# Recognition of a Hydrogenobaculum nucleoid-associated protein by a minibinder

The surface that the binder covers on this nucleoid-associated protein, from an unclassified Hydrogenobaculum, consists of a short strand, neighbouring helical segments and adjoining loops. An 86-residue minibinder lies against it, making contact mainly through its first two helices.

Target sequence: MMKQLKSLELEYEKLKTELASKEHMLERAGITIKFDGLGNIKDFSISEDVSSKPIAEFKDDLKSLIEEYQDMVKENLTKAMKDRLLGSLPFGL

Starting binder sequence: ESMVEKIAENFFDVLGEIEDEGSPPAVDLVKSFIIILNAVGSGDPNAKKILKKEAKKLKKAIKEVKFTPKGPKKVQKVIKLVLSVN

Predicted starting complex, target first:
């Protein structure tokens, strides 16, 4: 195996470990999602009073929360990759 | 894609087919979906038992909720997905 391929695999594992160590939480209208930087869901809850809302509002709130979660996971990965590139620049020396 | 995301996406499809959103059967359907999502999303050790119970309620909803012609098939898809969870 080429040393360059092994090094890339090691850096990728370090990135995953770093992201997995970070905790995030989103809350919208009684719906809560807790997740790590890789997007592994650690907790998900919907409060009991949500069932008293119009179904259309519940659908919109849940959809918006899930979309925000997905966007945040993507942004966290993008930011972590940019930070590793910037950390290799002369300023970081 | 997480199981929470898969179930929610299929639930959105079902909600779009409801013609009587304020009816007691439609409200019961939403309550069942909330119970399903909480069980899956929290990692409840009793999740499999809870999901089997709620799947029976989803089957009942096919008969009781006023759906568009596409609604019953979409509920069956959710039932299959829910019962596939380990």
């Amino acid at each position: 195996m080429m040393k360059q391929l092994k090094s890339l695999e090691l850096e990728y594992e370090k990135l995953k470990t770093e992201l997995a160590s970070k905790e995030h939480m989103l809350e919208r209208a009684g719906i809560t999602i807790k997740f790590d930087g890789l997007g592994n869901i650690k907790d998900f809850s919907i409060s009991e009073d949500v069932s008293s809302k119009p179904i259309a509002e519940f659908k919109d709130d849940l959809k918006s929360l899930i979309e925000e979660y997905q966007d945040m996971v993507k942004e966290n990965l993008t930011k972590a990759m940019k930070d590793r590139l910037l950390g290799s620049l002369p300023f970081g020396l | 894609e997480s199981m929470v995301e898969k179930i929610a996406e299929n639930f959105f499809d079902v909600l779009g087919e409801i013609e009587d959103e304020g009816s007691p059967p439609a409200v019961d359907l939403v309550k069942s979906f909330i119970i399903i999502l909480n069980a899956v999303g929290s990692g409840d050790p009793n999740a499999k038992k809870i999901l089997k119970k709620e799947a029976k309620k989803l089957k009942k909803a096919i008969k009781e909720v006023k759906f568009t012609p596409k609604g019953p098939k979409k509920v069956q898809k959710v039932i299959k997905l829910v019962l596939s969870v380990n």

All structures and binding outcomes described here are computed, not measured. Each variant is made from and compared with the parent, the best design up to that point, beginning with the starting binder.

## 1. L37Q

Leu37, in the binder's second helix, rests on Phe44 and Ile46 of the target strand. The L37Q change is predicted to hurt binding severely. The variant has no reliable placement on the target, probably because a polar amide is a poor partner for two hydrophobic side chains.

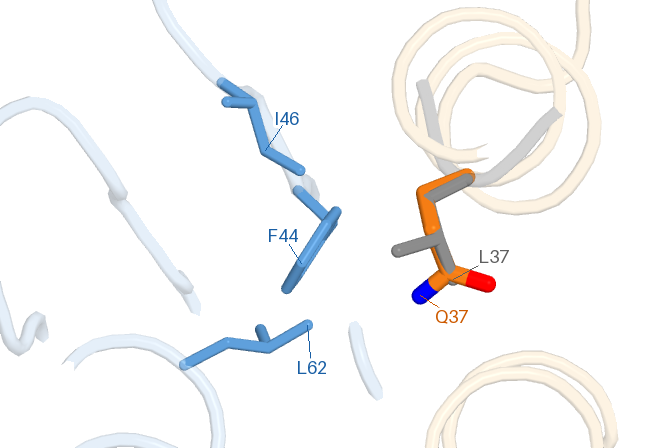
The L37Q site, with the old side chain in gray, the new one in orange, and target Phe44, Ile46 and Leu62 in blue. Here and below, any dashes link polar atoms that lie close in one sampled model; the text goes by what most predictions agree on, which may be fewer bonds.

## 2. N38G

Binder Asn38 touches target Ser45 and Ile46 and hydrogen-bonds to the Ile46 backbone. The predicted binding verdict on N38G: much worsened. No dependable complex emerges. Glycine cannot supply the side-chain hydrogen bond and may also loosen the helix.

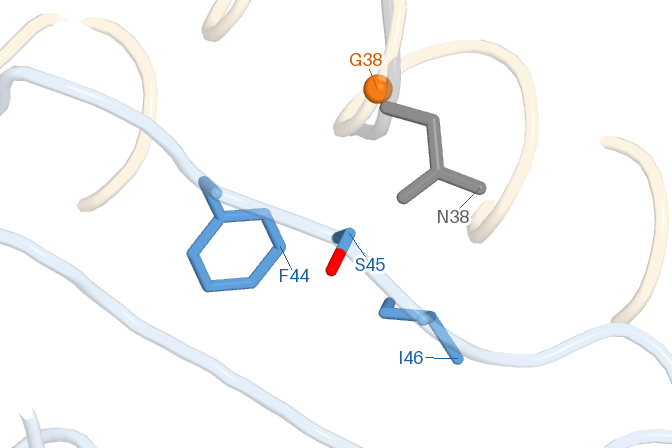
N38G beside target Phe44, Ser45 and Ile46.

## 3. E5Q

Glu5, in the binder's first helix, lies against target Tyr69 and hydrogen-bonds to Gln70. As modelled, E5Q is a large loss for binding, and the bound arrangement becomes uncertain. Glutamine keeps nearly the same shape, which suggests that the charge or hydrogen-bonding pattern of the carboxylate matters.

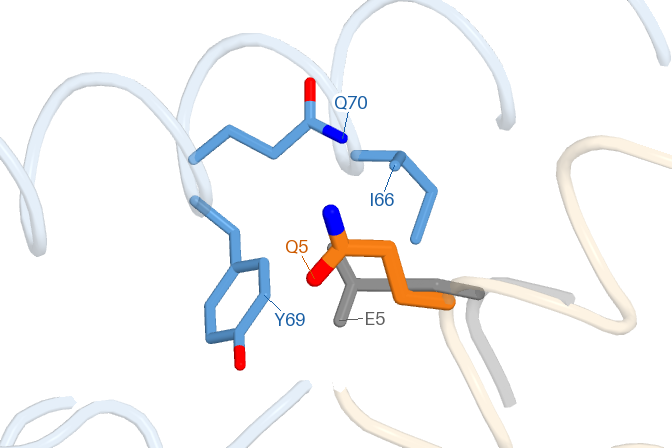
E5Q with target Ile66, Tyr69 and Gln70.

## 4. I34E

Ile34, in the binder's second helix, sits among target Ile46, Ser51 and Phe58. The I34E change is expected to hurt binding badly. The new contacts cannot be assigned, but burying a charge in this largely nonpolar site is a likely penalty.

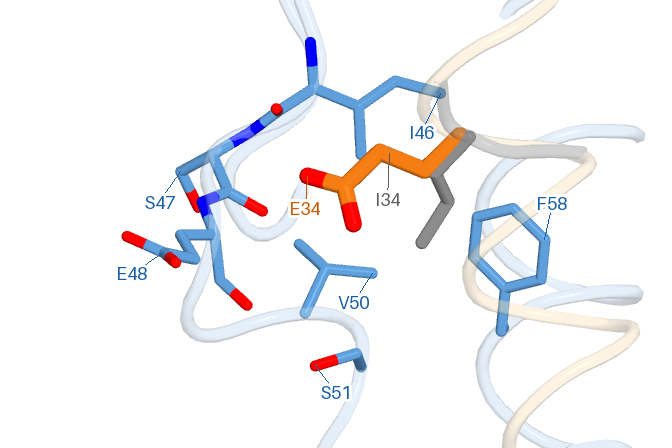
I34E among target residues including Ile46, Val50, Ser51 and Phe58.

## 5. V30L

Val30, one turn earlier in the same binder helix, contacts target Ile55 and Phe58. The computed verdict on V30L: binding worsened. Leucine keeps both partners, while binder Phe12 loses target Ile66. The extra bulk may shift how the helices sit on the target.

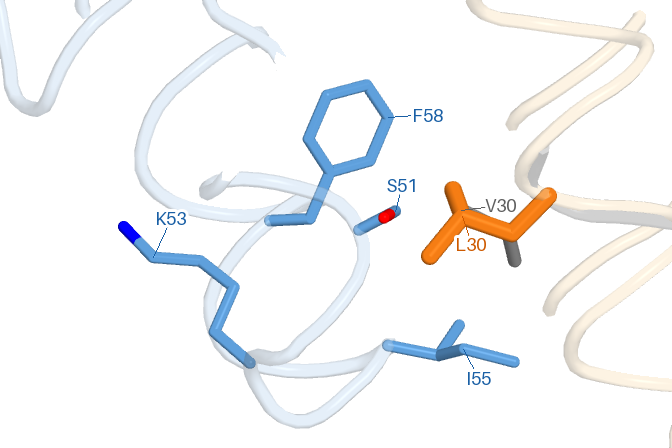
V30L near target Ser51, Lys53, Ile55 and Phe58.

## 6. K31A

Lys31 of the binder's second helix leans on target Ser51. In the prediction, K31A is a heavy loss for binding, leaving no well-defined complex. The Ser51 contact alone hardly explains so large an effect.

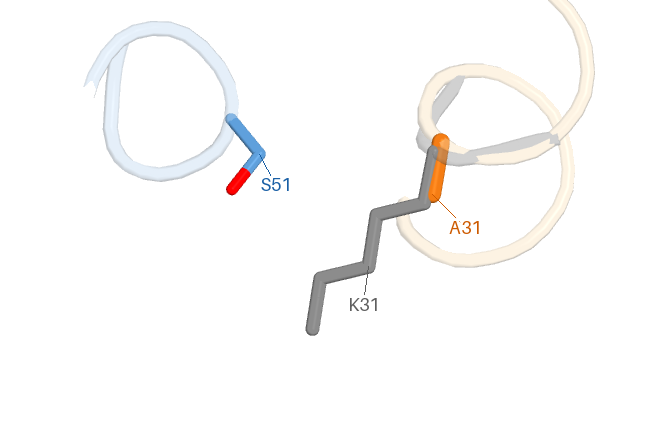
K31A opposite target Ser51.

## 7. S2D

Ser2, in the loop at the binder's amino terminus, only grazes target Ile41. The S2D change is predicted to hurt binding greatly. The variant cannot be positioned with confidence, and so marginal a contact offers no clear reason why.

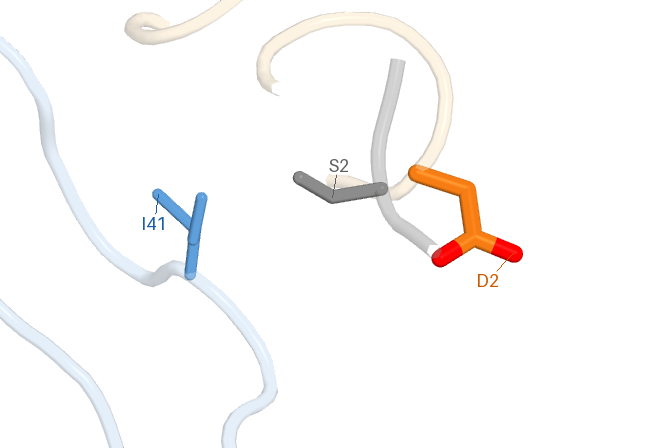
S2D next to target Ile41.

## 8. N38H

Histidine replaces binder Asn38, which touches target Ser45 and bonds to the backbone of Ile46. The modelled verdict on N38H: binding sharply worsened, with no settled bound geometry. Since both glycine and a larger polar ring fare poorly, the site probably depends on the reach and orientation of the asparagine amide.

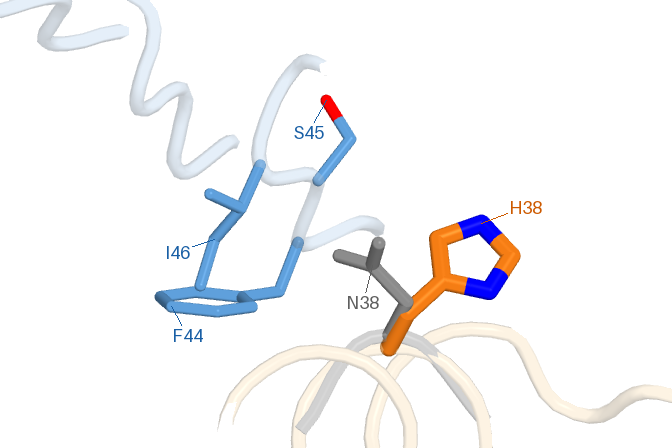
N38H along target Phe44, Ser45 and Ile46.

## 9. A8R

Ala8, in the binder's first helix, makes glancing contact with target Leu62 and Ile66. As computed, A8R is a major loss for binding. No trustworthy arrangement results, plausibly because a long, charged side chain finds neither room nor a suitable partner there.

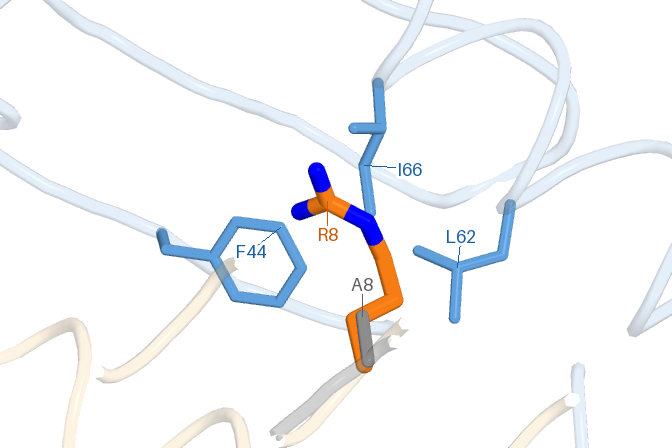
A8R facing target Phe44, Leu62 and Ile66.

## 10. L37E

Glutamate takes the place of binder Leu37 over target Phe44 and Ile46. The L37E change is expected to hurt binding severely. As with glutamine, the binder's position is unresolved, reinforcing the inference that this patch disfavors polar groups, charged or not.

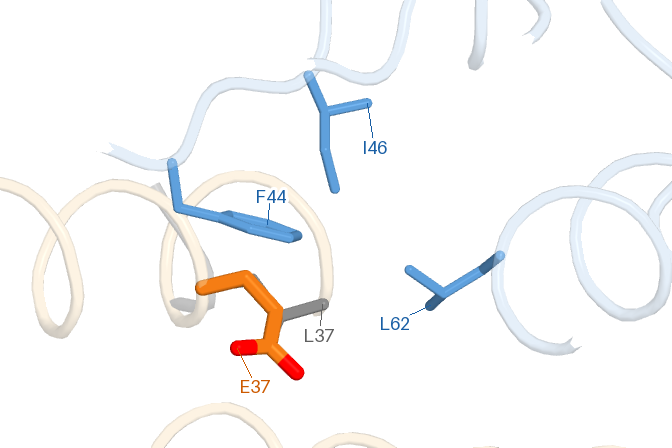
L37E with target Phe44, Ile46 and Leu62.

## 11. V30W

Tryptophan replaces binder Val30 against target Ile55 and Phe58. The predicted verdict on V30W: binding worsened. The ring touches both residues, but binder Phe11 no longer reaches target Phe58. As with leucine, added hydrophobic bulk seems to disturb other packing without recruiting a new partner.

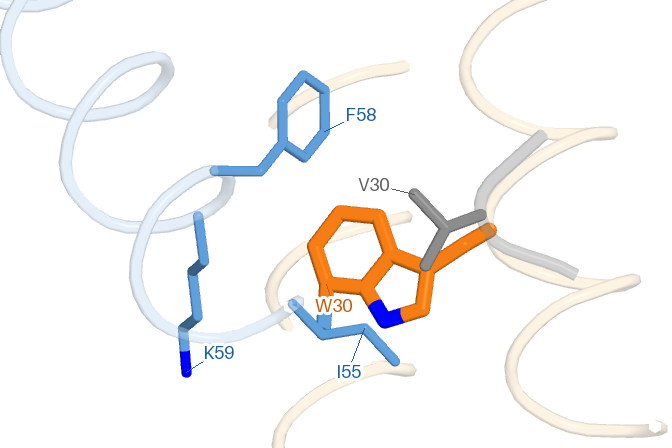
V30W beside target Ile55, Phe58 and Lys59.

## 12. L37V

This edit shortens binder Leu37, the partner of target Phe44 and Ile46, while keeping it nonpolar. As modelled, L37V is a loss for binding, though a smaller one than with the polar replacements.

Valine retains both partners, but the surrounding contacts rearrange. Binder Ala8 gains target Phe44, binder Phe33 gains Ile46, and binder Leu15 trades Ile55 for Phe58. Binder Phe11 and Phe12 lose target Phe58 and Ile66, respectively. Valine appears to offer suitable chemistry with too little volume.

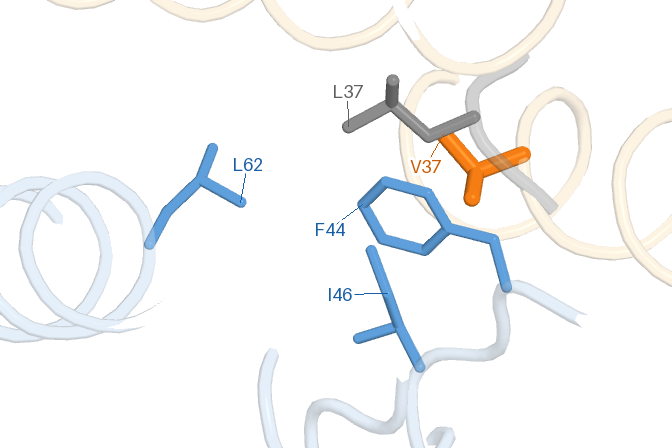
L37V near target Phe44, Ile46 and Leu62.

## 13. E5K

Lysine reverses the charge of binder Glu5, which contacts target Tyr69 and Gln70. The E5K change is predicted to hurt binding badly and yields no reliable complex. Together with E5Q, this points to a preference for the carboxylate, although two uncharged partners do not fully explain its strength.

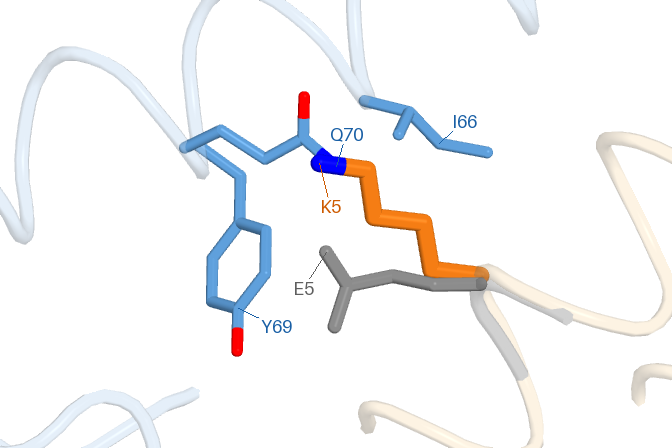
E5K alongside target Ile66, Tyr69 and Gln70.

## 14. V30Q

Glutamine replaces binder Val30 at its contact with target Ile55 and Phe58. The computed verdict on V30Q: binding improved. This variant becomes the parent.

Gln30 keeps both contacts and adds a hydrogen bond to the backbone of Lys53, in a target loop. Binder Ile34 gains target Val50, while binder Phe11 loses Phe58. Unlike leucine and tryptophan, glutamine pairs a slender stem with a polar tip that reaches the backbone, which probably outweighs the lost packing.

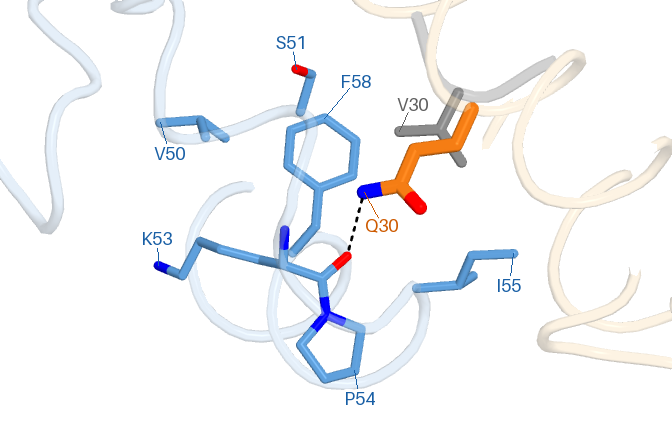
V30Q among target residues including Lys53, Ile55 and Phe58.

## 15. V27K and L37I

Two edits fall in the binder's second helix: Val27 has no consistent target contact, and Leu37 rests on target Phe44 and Ile46. In the prediction, V27K with L37I is a gain for binding. Both edits join V30Q in the parent.

Lys27 hydrogen-bonds to the backbone of target Ser51 and Lys53, and Ile37 keeps the strand contacts. Binder Ala8 gains target Phe44, and binder Glu21 settles against Ile55 and bonds to the backbone of target Ala56. Binder Glu5, Phe12 and Leu15 lose their packing with target Tyr69, Ile66 and Ile55, respectively. The new backbone bonds are a plausible source of the gain, with isoleucine preserving nonpolar volume, but neither edit is tested alone.

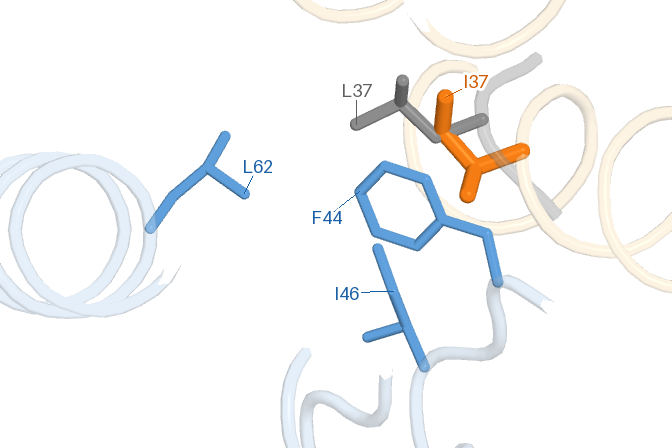
L37I with target Phe44, Ile46 and Leu62.

## 16. A26L

Ala26, in the binder's second helix, just brushes target Ile55. The A26L change is expected to hurt binding greatly. Leu26 now packs against Ile55, as does binder Leu15, and binder Ile34 gains target Phe58. However, binder Glu21 loses both its hydrogen bond to the target's Ala56 backbone and its salt bridge with Lys59. The added packing apparently cannot repay the loss of these polar links.

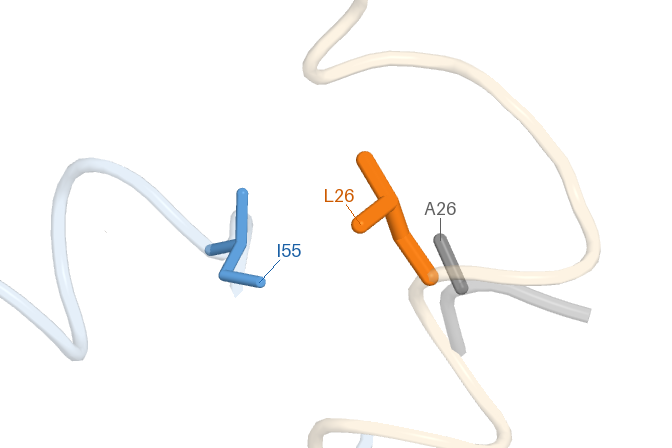
A26L next to target Ile55.

## 17. V4L

Val4, in the binder's first helix, touches target Ile41 and Phe44. The modelled verdict on V4L: binding worsened. Leucine holds only Phe44. The main-chain hydrogen bond between binder Gly41 and target Phe44 also disappears, as does the bond from binder Ser42 to target Asp43. The longer side chain may push this end of the binder off the strand.

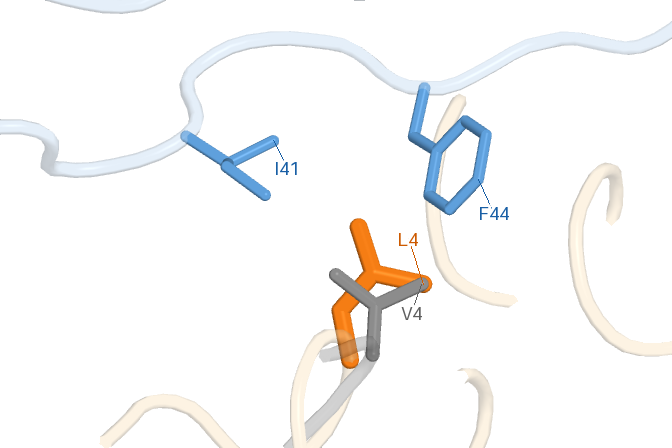
V4L beside target Ile41 and Phe44.

## 18. Q30A and G41I

In the parent, binder Gln30 contacts target Ser51, Ile55 and Phe58 and bonds to the Lys53 backbone. Binder Gly41, further along the second helix, shares a main-chain hydrogen bond with target Phe44. As computed, Q30A with G41I is a large loss for binding, and no credible placement remains. Alanine removes the amide, and isoleucine may obstruct the close approach to the strand, but their effects cannot be separated.

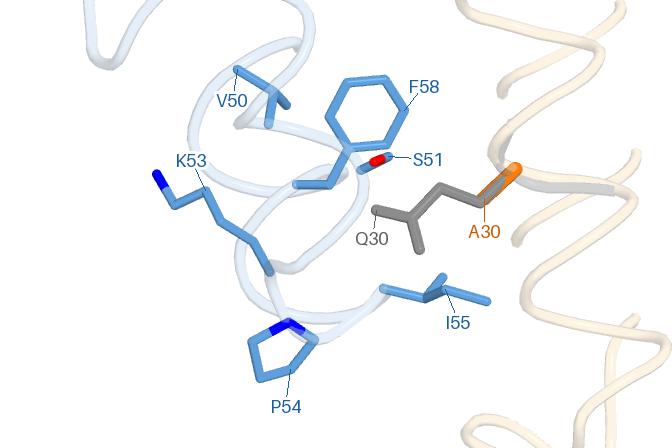
Q30A among target residues including Ser51, Lys53, Ile55 and Phe58.

## 19. F12V

Phe12, in the binder's first helix, lies across target Lys59, Leu62 and Lys63. The F12V change is predicted to help binding and is carried forward.

Valine keeps Leu62 and Lys63. Binder Glu5 and Leu15 regain target Tyr69 and Ile55, and binder Glu9 gains Ile66. In exchange, binder Glu21 loses its salt bridge to target Lys59, and binder Phe33 loses Phe58 and Leu62. The smaller side chain probably lets the first helix fit the target better along its length.

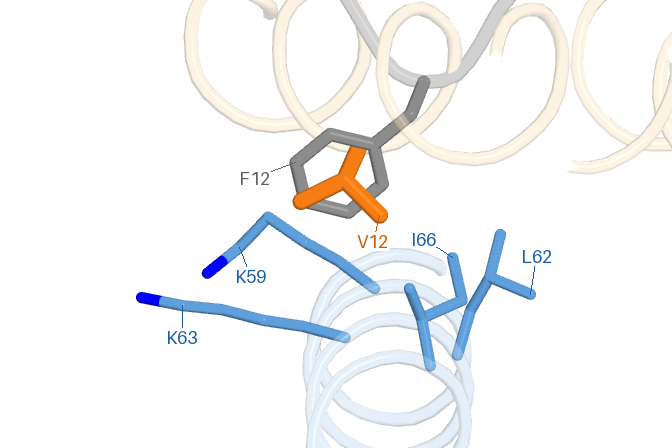
F12V facing target Lys59, Leu62, Lys63 and Ile66.

## What the target wants from a binder

The best design overall is variant 19, which carries F12V, V27K, V30Q and L37I. Its predicted binding is far better than that of the starting binder, and its interface is modelled with confidence.

Final binder sequence: ESMVEKIAENFVDVLGEIEDEGSPPAKDLQKSFIIIINAVGSGDPNAKKILKKEAKKLKKAIKEVKFTPKGPKKVQKVIKLVLSVN

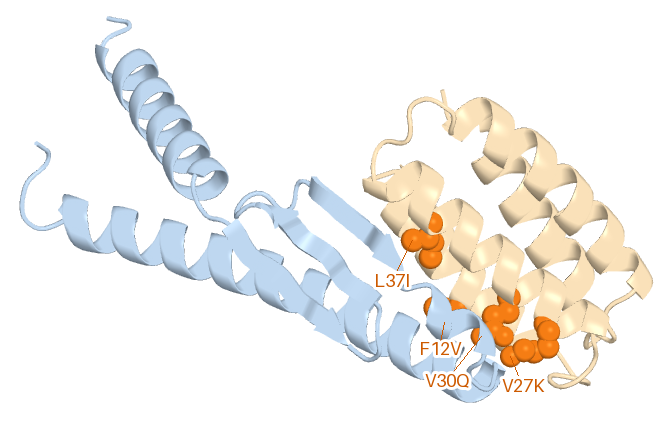
The whole final complex, with the target in pale blue, the binder in pale orange, and side chains that differ from the start as orange spheres.

The predictions favor a nonpolar centre over target Phe44, Ile46, Phe58 and Leu62, supplied by isoleucine at binder position 34 and leucine or isoleucine at 37. Binder Leu15 extends this packing to target Ile55. Elsewhere on the binder's first helix, compact side chains are preferred: valine at 4 and 12, and alanine at 8.

Around this centre, the predictions favor hydrogen bonds to the target's backbone. Binder Asn38 and Gly41 engage the strand, while binder Gln30, Lys27 and Glu21 engage the stretch from target Val50 to Ala56. Single edits support the choice of Asn38 and Gln30, whereas the evidence for the others is indirect. Binder Glu5, which bonds to target Gln70, is also best retained, as are binder Lys31 and Ser2, for less evident reasons.

The predictions disfavor a charge at binder position 34, polar or undersized residues at 37, and added bulk at 4, 8 or 26. At position 30, a larger side chain is favored only when it also brings a hydrogen bond to the target's backbone.